# A minibinder for a staphylococcal ABC transporter ATP-binding protein

The surface this binder covers is a largely hydrophobic set of β-strands, with flanking helices and loops, on the ATP-binding protein of a Staphylococcus ABC transporter. The 90-residue binder lays one strand between two of the target's, hydrogen-bonding to both, and rests two helices alongside. Nothing here has been made or tested: structures and binding effects alike are computed.

Target sequence: MQQNPLYNDLTGRENLTFFARIYMRDKEDIKKRVNLCSSMVQLDNDLDKKVEMYSGGMKRRLSLAISFLQNPNILILDEPTVGIDPKLRQTIWKDLTKAKAEDKCIIVTTHVLDEATRCDKLVLMNQGKILATGTPDEVKKQYHTDTIEGVFLNMEG

Starting binder: GKSPRLLAIFTSKGYLPGNIWKELIPIISKKYGIDKSELIKAIFPLFKSDKEAIAEYKEFLKELKKEDPELYKELKEAYKDTIDKIEKNQ

The predicted pose of the binder on its target:
């Protein structure tokens, strides 16, 4: 799964700019991409602080923003919303849904089952076993529930 | 006290590209203790009905037959009609 190291001695802006320069050369494109990705994770007002001053939640948001900088066609994210407040988590999930329109494939693992219901396909897993697979609507219908958590709760073990 | 996990896939594609199969399956299998064959069997049918998925799955099955012939045999036994159609280029 993709995770990018953070440079604690650099600011959030310097981290974003550094990683953007790996993939981009035009300084205006870099500036736009950095501003977009920092806005997506609500780090706009903290970009000029050194990352060593960031909370754990701010570091997670910066790491997520770095993953978005590359604008990859294929992205695998592990628990990308852990340590992020509920309102921002909703925004992130909506942004992942927009990736579908851009011909991308984004795969996310999460324990926050019902926040990822905008996905196209899912695999519900527990204790080394696959519990259910399908679209969110298919598995909810099969297990007679309105929620993905309900799929798990309605199973007999 | 066991917390379920969700593998959520966001894509406009009707298939998973072959390189995702190579990266994703080992990572998820190791992290969550799920047998690789069970994971492939669970994900494979999610995309099998798409016209583009047939082309991607043909290449995936060709590689799987070389690299893990025992798993290929298990998959073919489980989804014989589907795999026969894929390999015949239907």
């Amino acid at each position: 799964m993709q995770q990018n190291p953070l440079y604690n001695d650099l600011t959030g802006r310097e981290n974003l700019t550094f990683f953007a320069r790996i993939y981009m050369r035009d300084k205006e494109d870099i500036k736009k991409r950095v501003n977009l990705c920092s806005s997506m994770v609500q780090l706009d007002n903290d970009l000029d602080k050194k990352v060593e001053m960031y909370s754990g939640g701010m570091k997670r948001r910066l790491s997520l923003a770095i993953s978005f900088l590359q604008n990859p066609n294929i992205l695998i994210l592990d628990e990308p919303t852990v340590g992020i407040d509920p309102k921002l988590r909703q925004t992130i999930w909506k942004d992942l849904t927009k990736a579908k329109a851009e011909d991308k494939c984004i795969i996310v693992t999460t324990h926050v089952l019902d926040e990822a219901t905008r996905c196209d396909k899912l695999v519900l897993m527990n204790q080394g076993k696959i519990l259910a697979t399908g679209t969110p609507d298919e598995v909810k219908k099969q297990y007679h529930t309105d929620t993905i958590e309900g799929v798990f709760l309605n199973m007999e073990g | 006290g066991k917390s379920p996990r969700l593998l959520a896939i966001f894509t406009s594609k009707g298939y998973l590209p072959g390189n995702i199969w190579k990266e994703l399956i080992p990572i998820i299998s190791k992290k969550y203790g799920i047998d690789k064959s069970e994971l492939i069997k669970a994900i494979f049918p999610l995309f099998k009905s798409d016209k583009e998925a047939i082309a991607e799955y043909k290449e995936f099955l060709k590689e799987l037959k070389k690299e893990d012939p025992e798993l290929y045999k298990e998959l073919k036994e489980a989804y014989k009609d589907t795999i026969d159609k894929i390999e015949k280029n239907q």

Each variant is built on, and compared with, the best design so far, called the working design. Mutations always refer to the binder.

## The binder's strand and its neighbors

Arg5Glu/Ser12Arg alters both ends of the strand. Arg5 forms a salt bridge with target Glu79 and touches His111, while Ser12 hydrogen-bonds to the backbone of target Lys100. As I read the prediction, the pair makes little difference to binding, and the working design stays. Glu5 keeps only the backbone bond to target Met125, and Arg12 merely grazes the Lys100 region, so the original side-chain contacts appear dispensable.

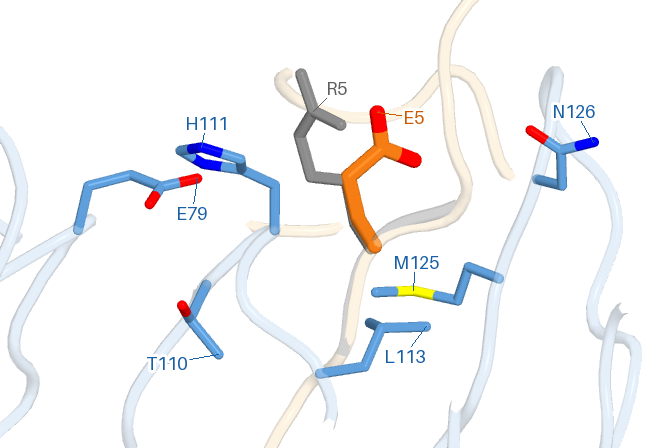
Arg5Glu near target Glu79, His111 and Met125, with the old side chain gray, the new one orange and target residues blue. The close-ups each come from a single predicted structure, whose polar contacts are dashed; the description keeps to bonds found in a majority of the models.

Leu6Val/Phe10Leu shrinks two hydrophobic side chains. Leu6 touches target Thr110, Leu113, Leu122 and Leu124; Phe10 sits among Trp93, Leu96, Ile106, Val108, Arg118 and Cys119. Following these mutations, the binder is predicted to bind more tightly, and it becomes the working design. Val6 meets target Leu113 and Ala116, Leu10 meets Trp93, Lys100, Ile106 and Cys119, and both keep their backbone bonds. Smaller side chains may seat the strand more comfortably, and valine favors strands, but neither mutation can be credited alone.

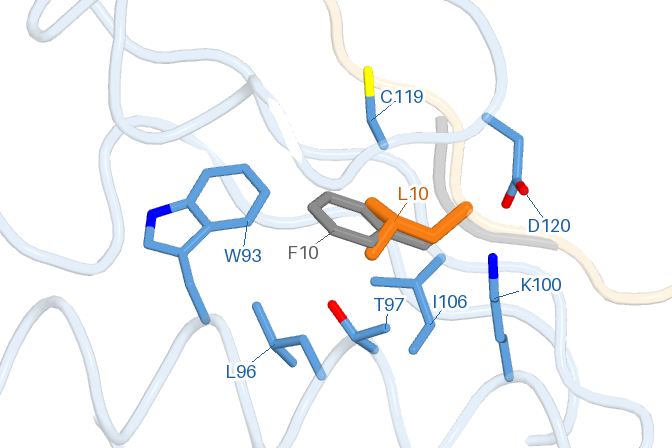
Phe10Leu among target Trp93, Leu96, Ile106 and Cys119.

Leu7Phe/Pro17Thr changes a strand leucine lying against target Ile107, Val123 and Met125, and a loop proline touching Cys105. Predicted binding is greatly diminished. The model cannot place this binder with confidence, so there are no new contacts to read. A ring may crowd position 7, or the loop may need proline's rigidity.

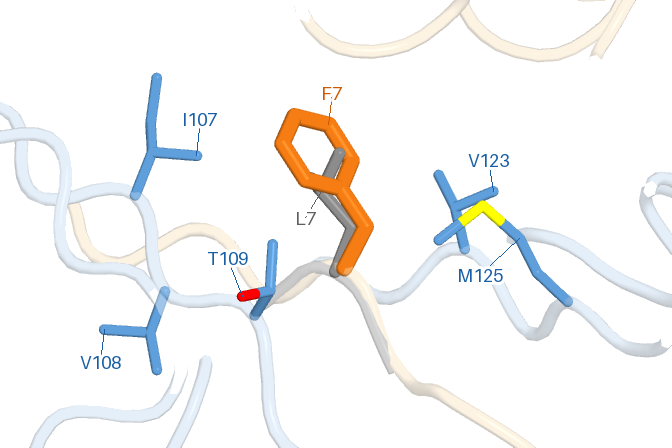
Leu7Phe with target Ile107, Val123 and Met125.

Val6Gly/Ala8Val shifts bulk along the strand, from a valine touching target Leu113 and Ala116 to the site of an alanine touching Cys119. The computed effect on binding is unfavorable. Val8 reaches target Trp93 and Ala116 as well, but Gly6 retains only its backbone bond, and binder Pro4 loses Leu113, Asn126 and Phe152. Flexible glycine probably loosens this end of the strand.

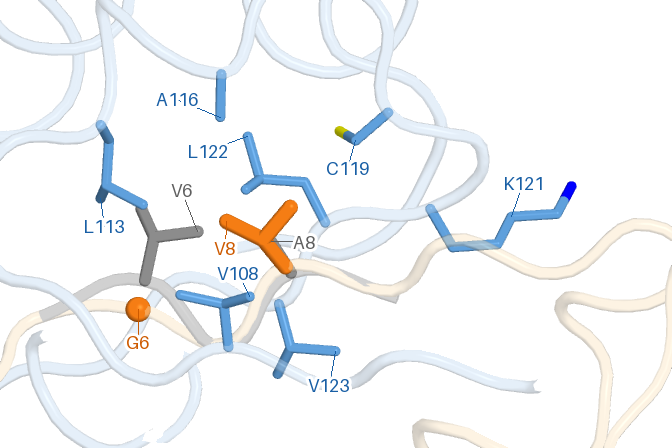
Ala8Val and Val6Gly near target Leu113, Ala116, Cys119 and Leu122.

Ala8Met/Ile20Ala/Leu24Phe combines that same alanine with two residues of the first helix: Ile20, against target Ile74, and Leu24, against Ile107. I read this as a predicted gain for binding, and all three mutations enter the working design. Met8 extends from target Cys119 to Trp93, Val108, Thr110, Glu115, Ala116 and Arg118. Ala20 still touches Ile74, and Phe24 spans Ile76 and Ile107. Binder Lys2 gains a backbone bond to target Asn126, while the Arg5 salt bridge disappears. Flexible methionine plausibly fills space that alanine leaves empty, though the helix mutations may contribute too.

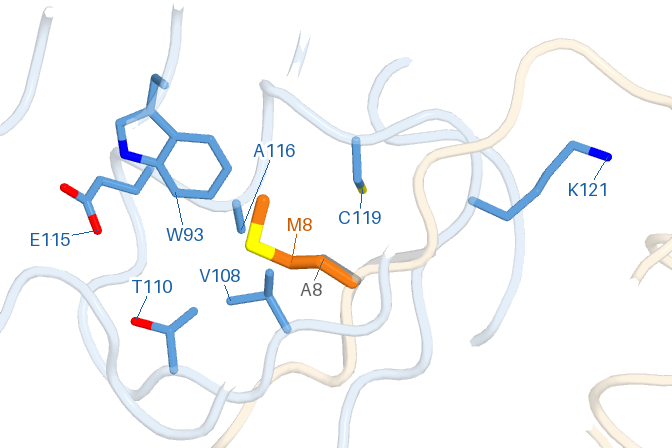
Ala8Met among target Trp93, Val108, Thr110, Ala116 and Cys119.

## The N-terminus, the strand and the helices

Lys2Ser/Asn19Glu/Pro26Lys replaces the lysine bonded to target Asn126, an asparagine touching Ile74, and a proline with no lasting target contact. With these mutations, the binder is expected to bind less tightly. Ser2 only brushes target Asn126 and Gln127, Glu19 still touches Ile74, and Lys26 makes no stable contact. Binder Ile9 loses target Ile107 and Phe24 loses Ile76, so poorer hydrophobic packing may be responsible.

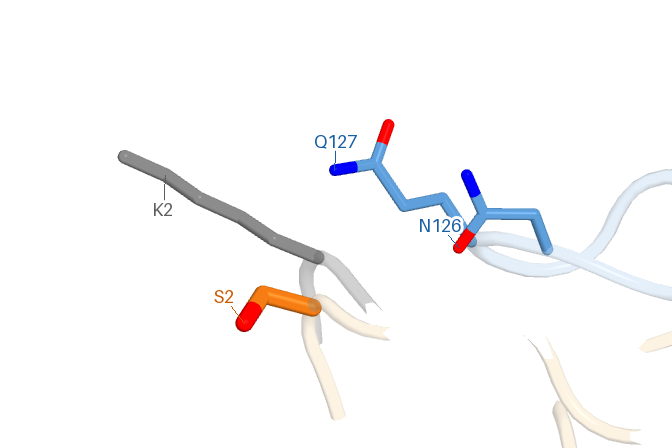
Lys2Ser beside target Asn126 and Gln127.

In Leu7Ile/Phe24Leu/Phe44Met, the original Leu7 touches target Val123 and Met125, Phe24 covers Ile76 and Ile107, and Phe44 has no persistent target contact. Modelled binding falls sharply. Ile7 keeps leucine's partners, but Leu24 no longer reaches Ile76, and binder Val6 and Ile9 lose target Leu122 and Ile107. Met44 also stays off the target. The smaller residue at 24 may matter, as may changed packing within the binder.

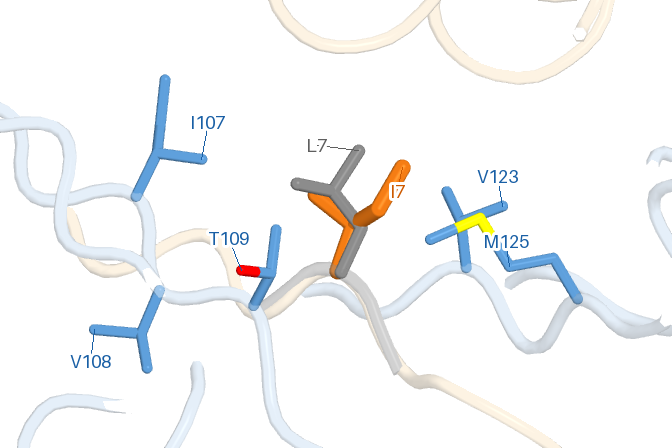
Leu7Ile beside target Ile107, Val123 and Met125.

Met8Phe/Ser12Glu/Ile28Val changes the methionine in the target's Trp93 pocket, a serine against Lys100, and an isoleucine grazing Thr109 and Met125. The predicted effect is strongly unfavorable. Phe8 keeps most of methionine's partners, exchanging Arg118 for Leu122, while binder Val6 loses both Ala116 and Leu122. Glu12 touches target Ala101, and Val28 grazes only Met125. The rigid ring may displace its strand neighbor, although it is not tested alone.

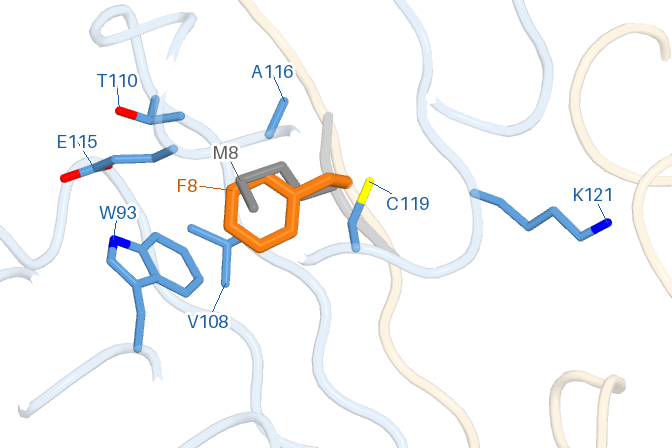
Met8Phe among target Trp93, Val108, Ala116 and Cys119.

Leu10Ile/Thr11Leu/Leu39Val centers on the strand's far end. Leu10 bonds to the backbone of target Ile106 and touches Cys119, Thr11 bonds through its backbone to Asp120, and Leu39 brushes Ile130. To my eye, the prediction is a major loss for binding. Ile10 now bonds to target Asp120 and Lys121, as Ile9 does in the working design, and Leu11 takes over the Ile106 bond. Val39 still only brushes Ile130. The strand seems to slip locally by one residue, perhaps because the new leucine competes for the hydrophobic site.

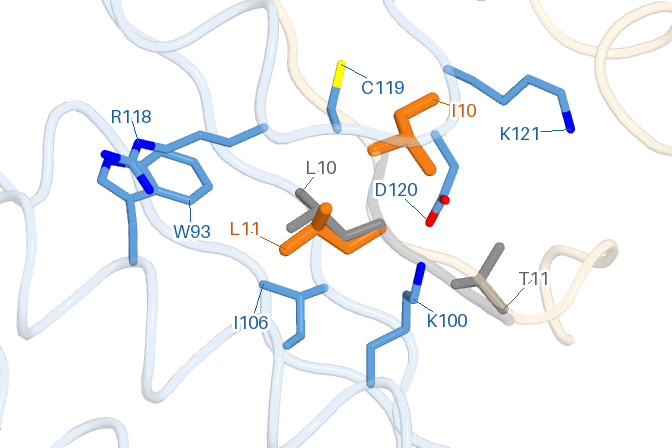
Leu10Ile and Thr11Leu near target Ile106, Cys119, Asp120 and Lys121.

Lys2Ser/Leu7Ile pairs two earlier mutations, at the lysine bonded to target Asn126 and the leucine against Val123 and Met125. After this change, the binder is predicted to hold the target less tightly. Ser2 hydrogen-bonds to Asn126 and touches Gln127, and Ile7 retains leucine's contacts. The contacts do not explain the decline.

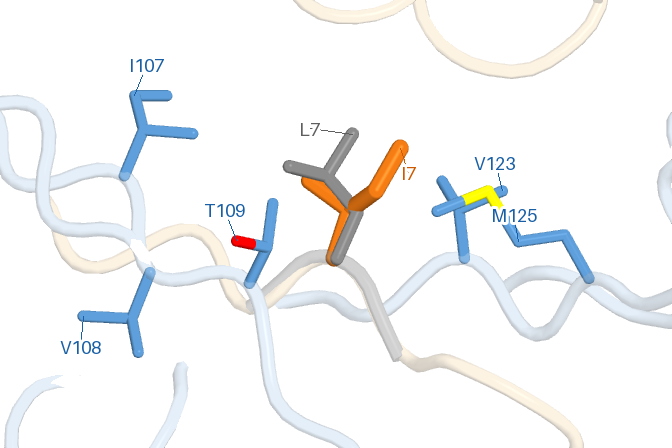
Leu7Ile with target Val123 and Met125.

## The rim of the interface

Pro17Ile/Ala20Leu/Leu39His replaces a proline touching target Ile74 and Cys105, an alanine against Ile74, and the leucine brushing Ile130. Computed binding is much diminished. Ile17 has no stable target contact, Leu20 meets Ile107 instead of Ile74, and His39 rests on Ile130. Losing proline while enlarging position 20 may shift the loop and first helix away from Ile74.

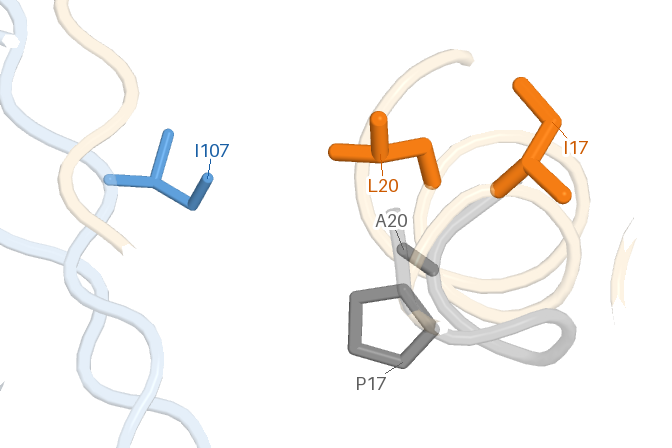
Pro17Ile and Ala20Leu near target Ile107, with the old binder laid onto the new pose.

Asn19Glu/Ile27Phe alters the first helix, where Asn19 touches target Ile74 and Ile27 grazes Ile76. The effect on predicted binding is unfavorable. Glu19 keeps Ile74 and Phe27 lies against Asp78, while binder Ile9 loses target Ile107. Both new contacts pair a charged side chain with a nonpolar one, which may offer little in return.

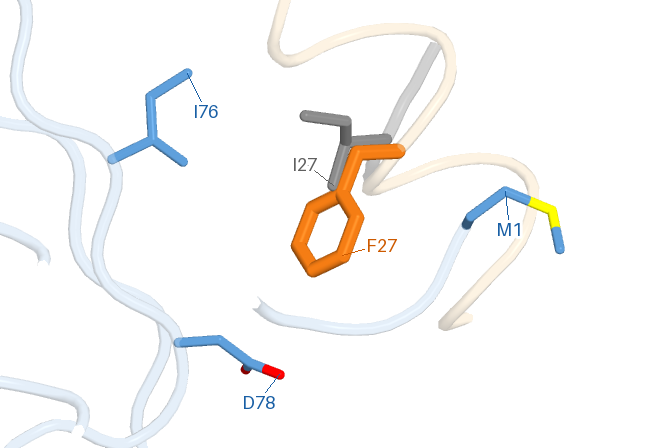
Ile27Phe near target Met1, Ile76 and Asp78.

Leu10Phe/Lys13Glu/Ala42Phe changes the leucine against target Ile106 and Cys119, a lysine touching Asp103, and an alanine against Ile130. I see a large predicted loss for binding. Phe10 reaches target Trp93, Val108 and Arg118, while binder Met8 loses Arg118, suggesting competition for one pocket. Glu13 leaves Asp103, as like charges might, and Phe42 touches Ile130 and Thr133. Any of the three could contribute.

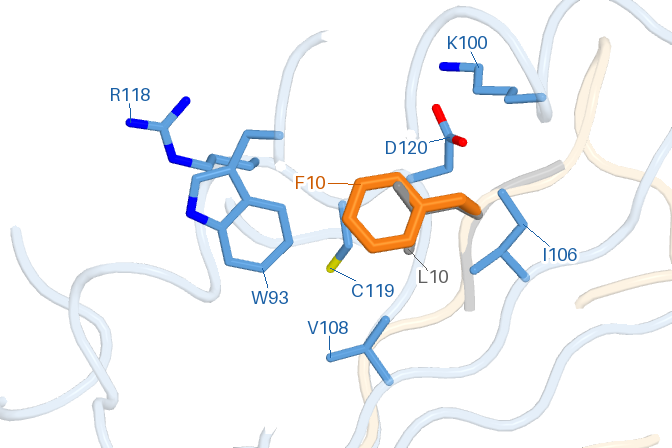
Leu10Phe among target Trp93, Ile106, Val108, Arg118 and Cys119.

Gly1Asn/Ser12Tyr/Phe47Gln involves three loop positions: Gly1 grazes target Asn126 and Gln127, Ser12 touches Lys100, and Phe47 lies against Lys121. With these mutations, the binder is expected to bind far less tightly. Asn1 and Tyr12 make only glancing contacts, and Gln47 has no lasting one. Since position 12 accepts a bulky arginine in an earlier variant, I suspect the loss of the ring against Lys121's aliphatic stem.

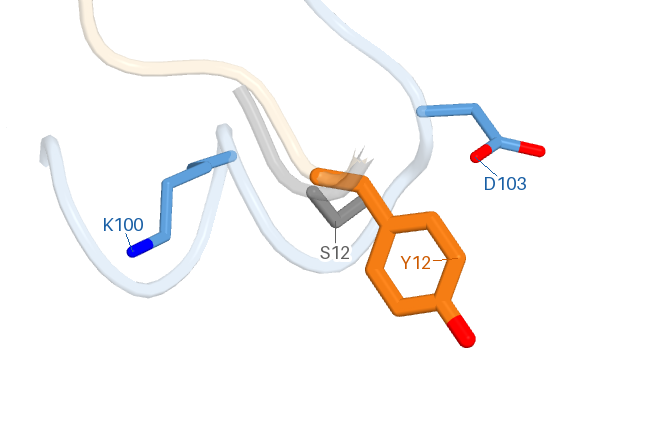
Ser12Tyr near target Lys100 and Asp103.

Arg5Thr/Ile9Lys/Tyr32Gln replaces an arginine touching target His111, an isoleucine against Ile107, and a tyrosine that hydrogen-bonds to Thr109 and touches Met125. Predicted binding drops steeply. Thr5 keeps only its backbone bond. Lys9 stays paired with the target's strand but trades Ile107 for the like-charged Lys121, and Gln32 keeps Met125 but loses Thr109. Position 5 appears tolerant earlier, so the polar replacements at 9 and 32 are likelier causes.

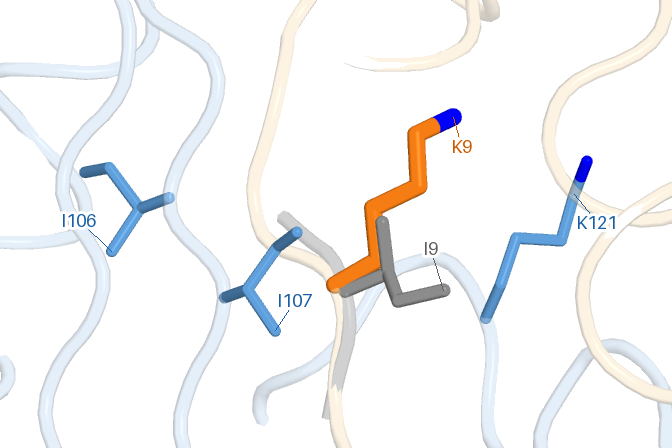
Ile9Lys near target Ile106, Ile107 and Lys121.

## What this target wants

The best design carries Leu6Val/Ala8Met/Phe10Leu/Ile20Ala/Leu24Phe. It is predicted to bind far better than the starting binder, with a confidently modelled interface.

Final binder: GKSPRVLMILTSKGYLPGNAWKEFIPIISKKYGIDKSELIKAIFPLFKSDKEAIAEYKEFLKELKKEDPELYKELKEAYKDTIDKIEKNQ

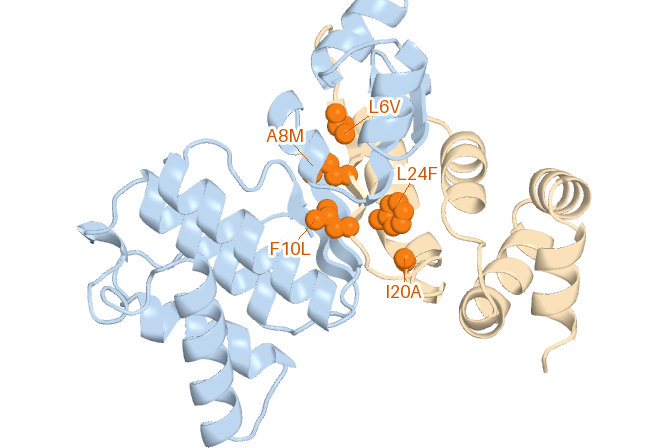
The whole final complex, with the target pale blue, the binder pale orange and side chains that differ from the start as orange spheres.

The predictions favor a strand at binder positions 5 to 10 whose backbone pairs with target Ile106, Val108 and Thr110 on one side and Asp120, Lys121, Val123 and Met125 on the other. On one face, they favor a compact valine at 6, a long, flexible methionine at 8 in the pocket lined by target Trp93, Ala116 and Cys119, and leucine at 10. On the other, Leu7 and Ile9 cover target Val123, Met125 and Ile107.

Around the strand, the favored binder has Pro17 and a small Ala20 against target Ile74, Phe24 across Ile76 and Ile107, Tyr32 at Thr109, and Phe47 against Lys121. The salt bridge from binder Arg5 to target Glu79 seems not worth pursuing, since it returns in many variants predicted to be weaker.

The predictions disfavor variants with glycine at 6, phenylalanine or isoleucine at 7, an aromatic ring at 8 or beside Met8 at 10, charge at 9, leucine at 11, or a replacement for Pro17. Every mutation is modelled together with others, so these preferences for individual positions remain inferences.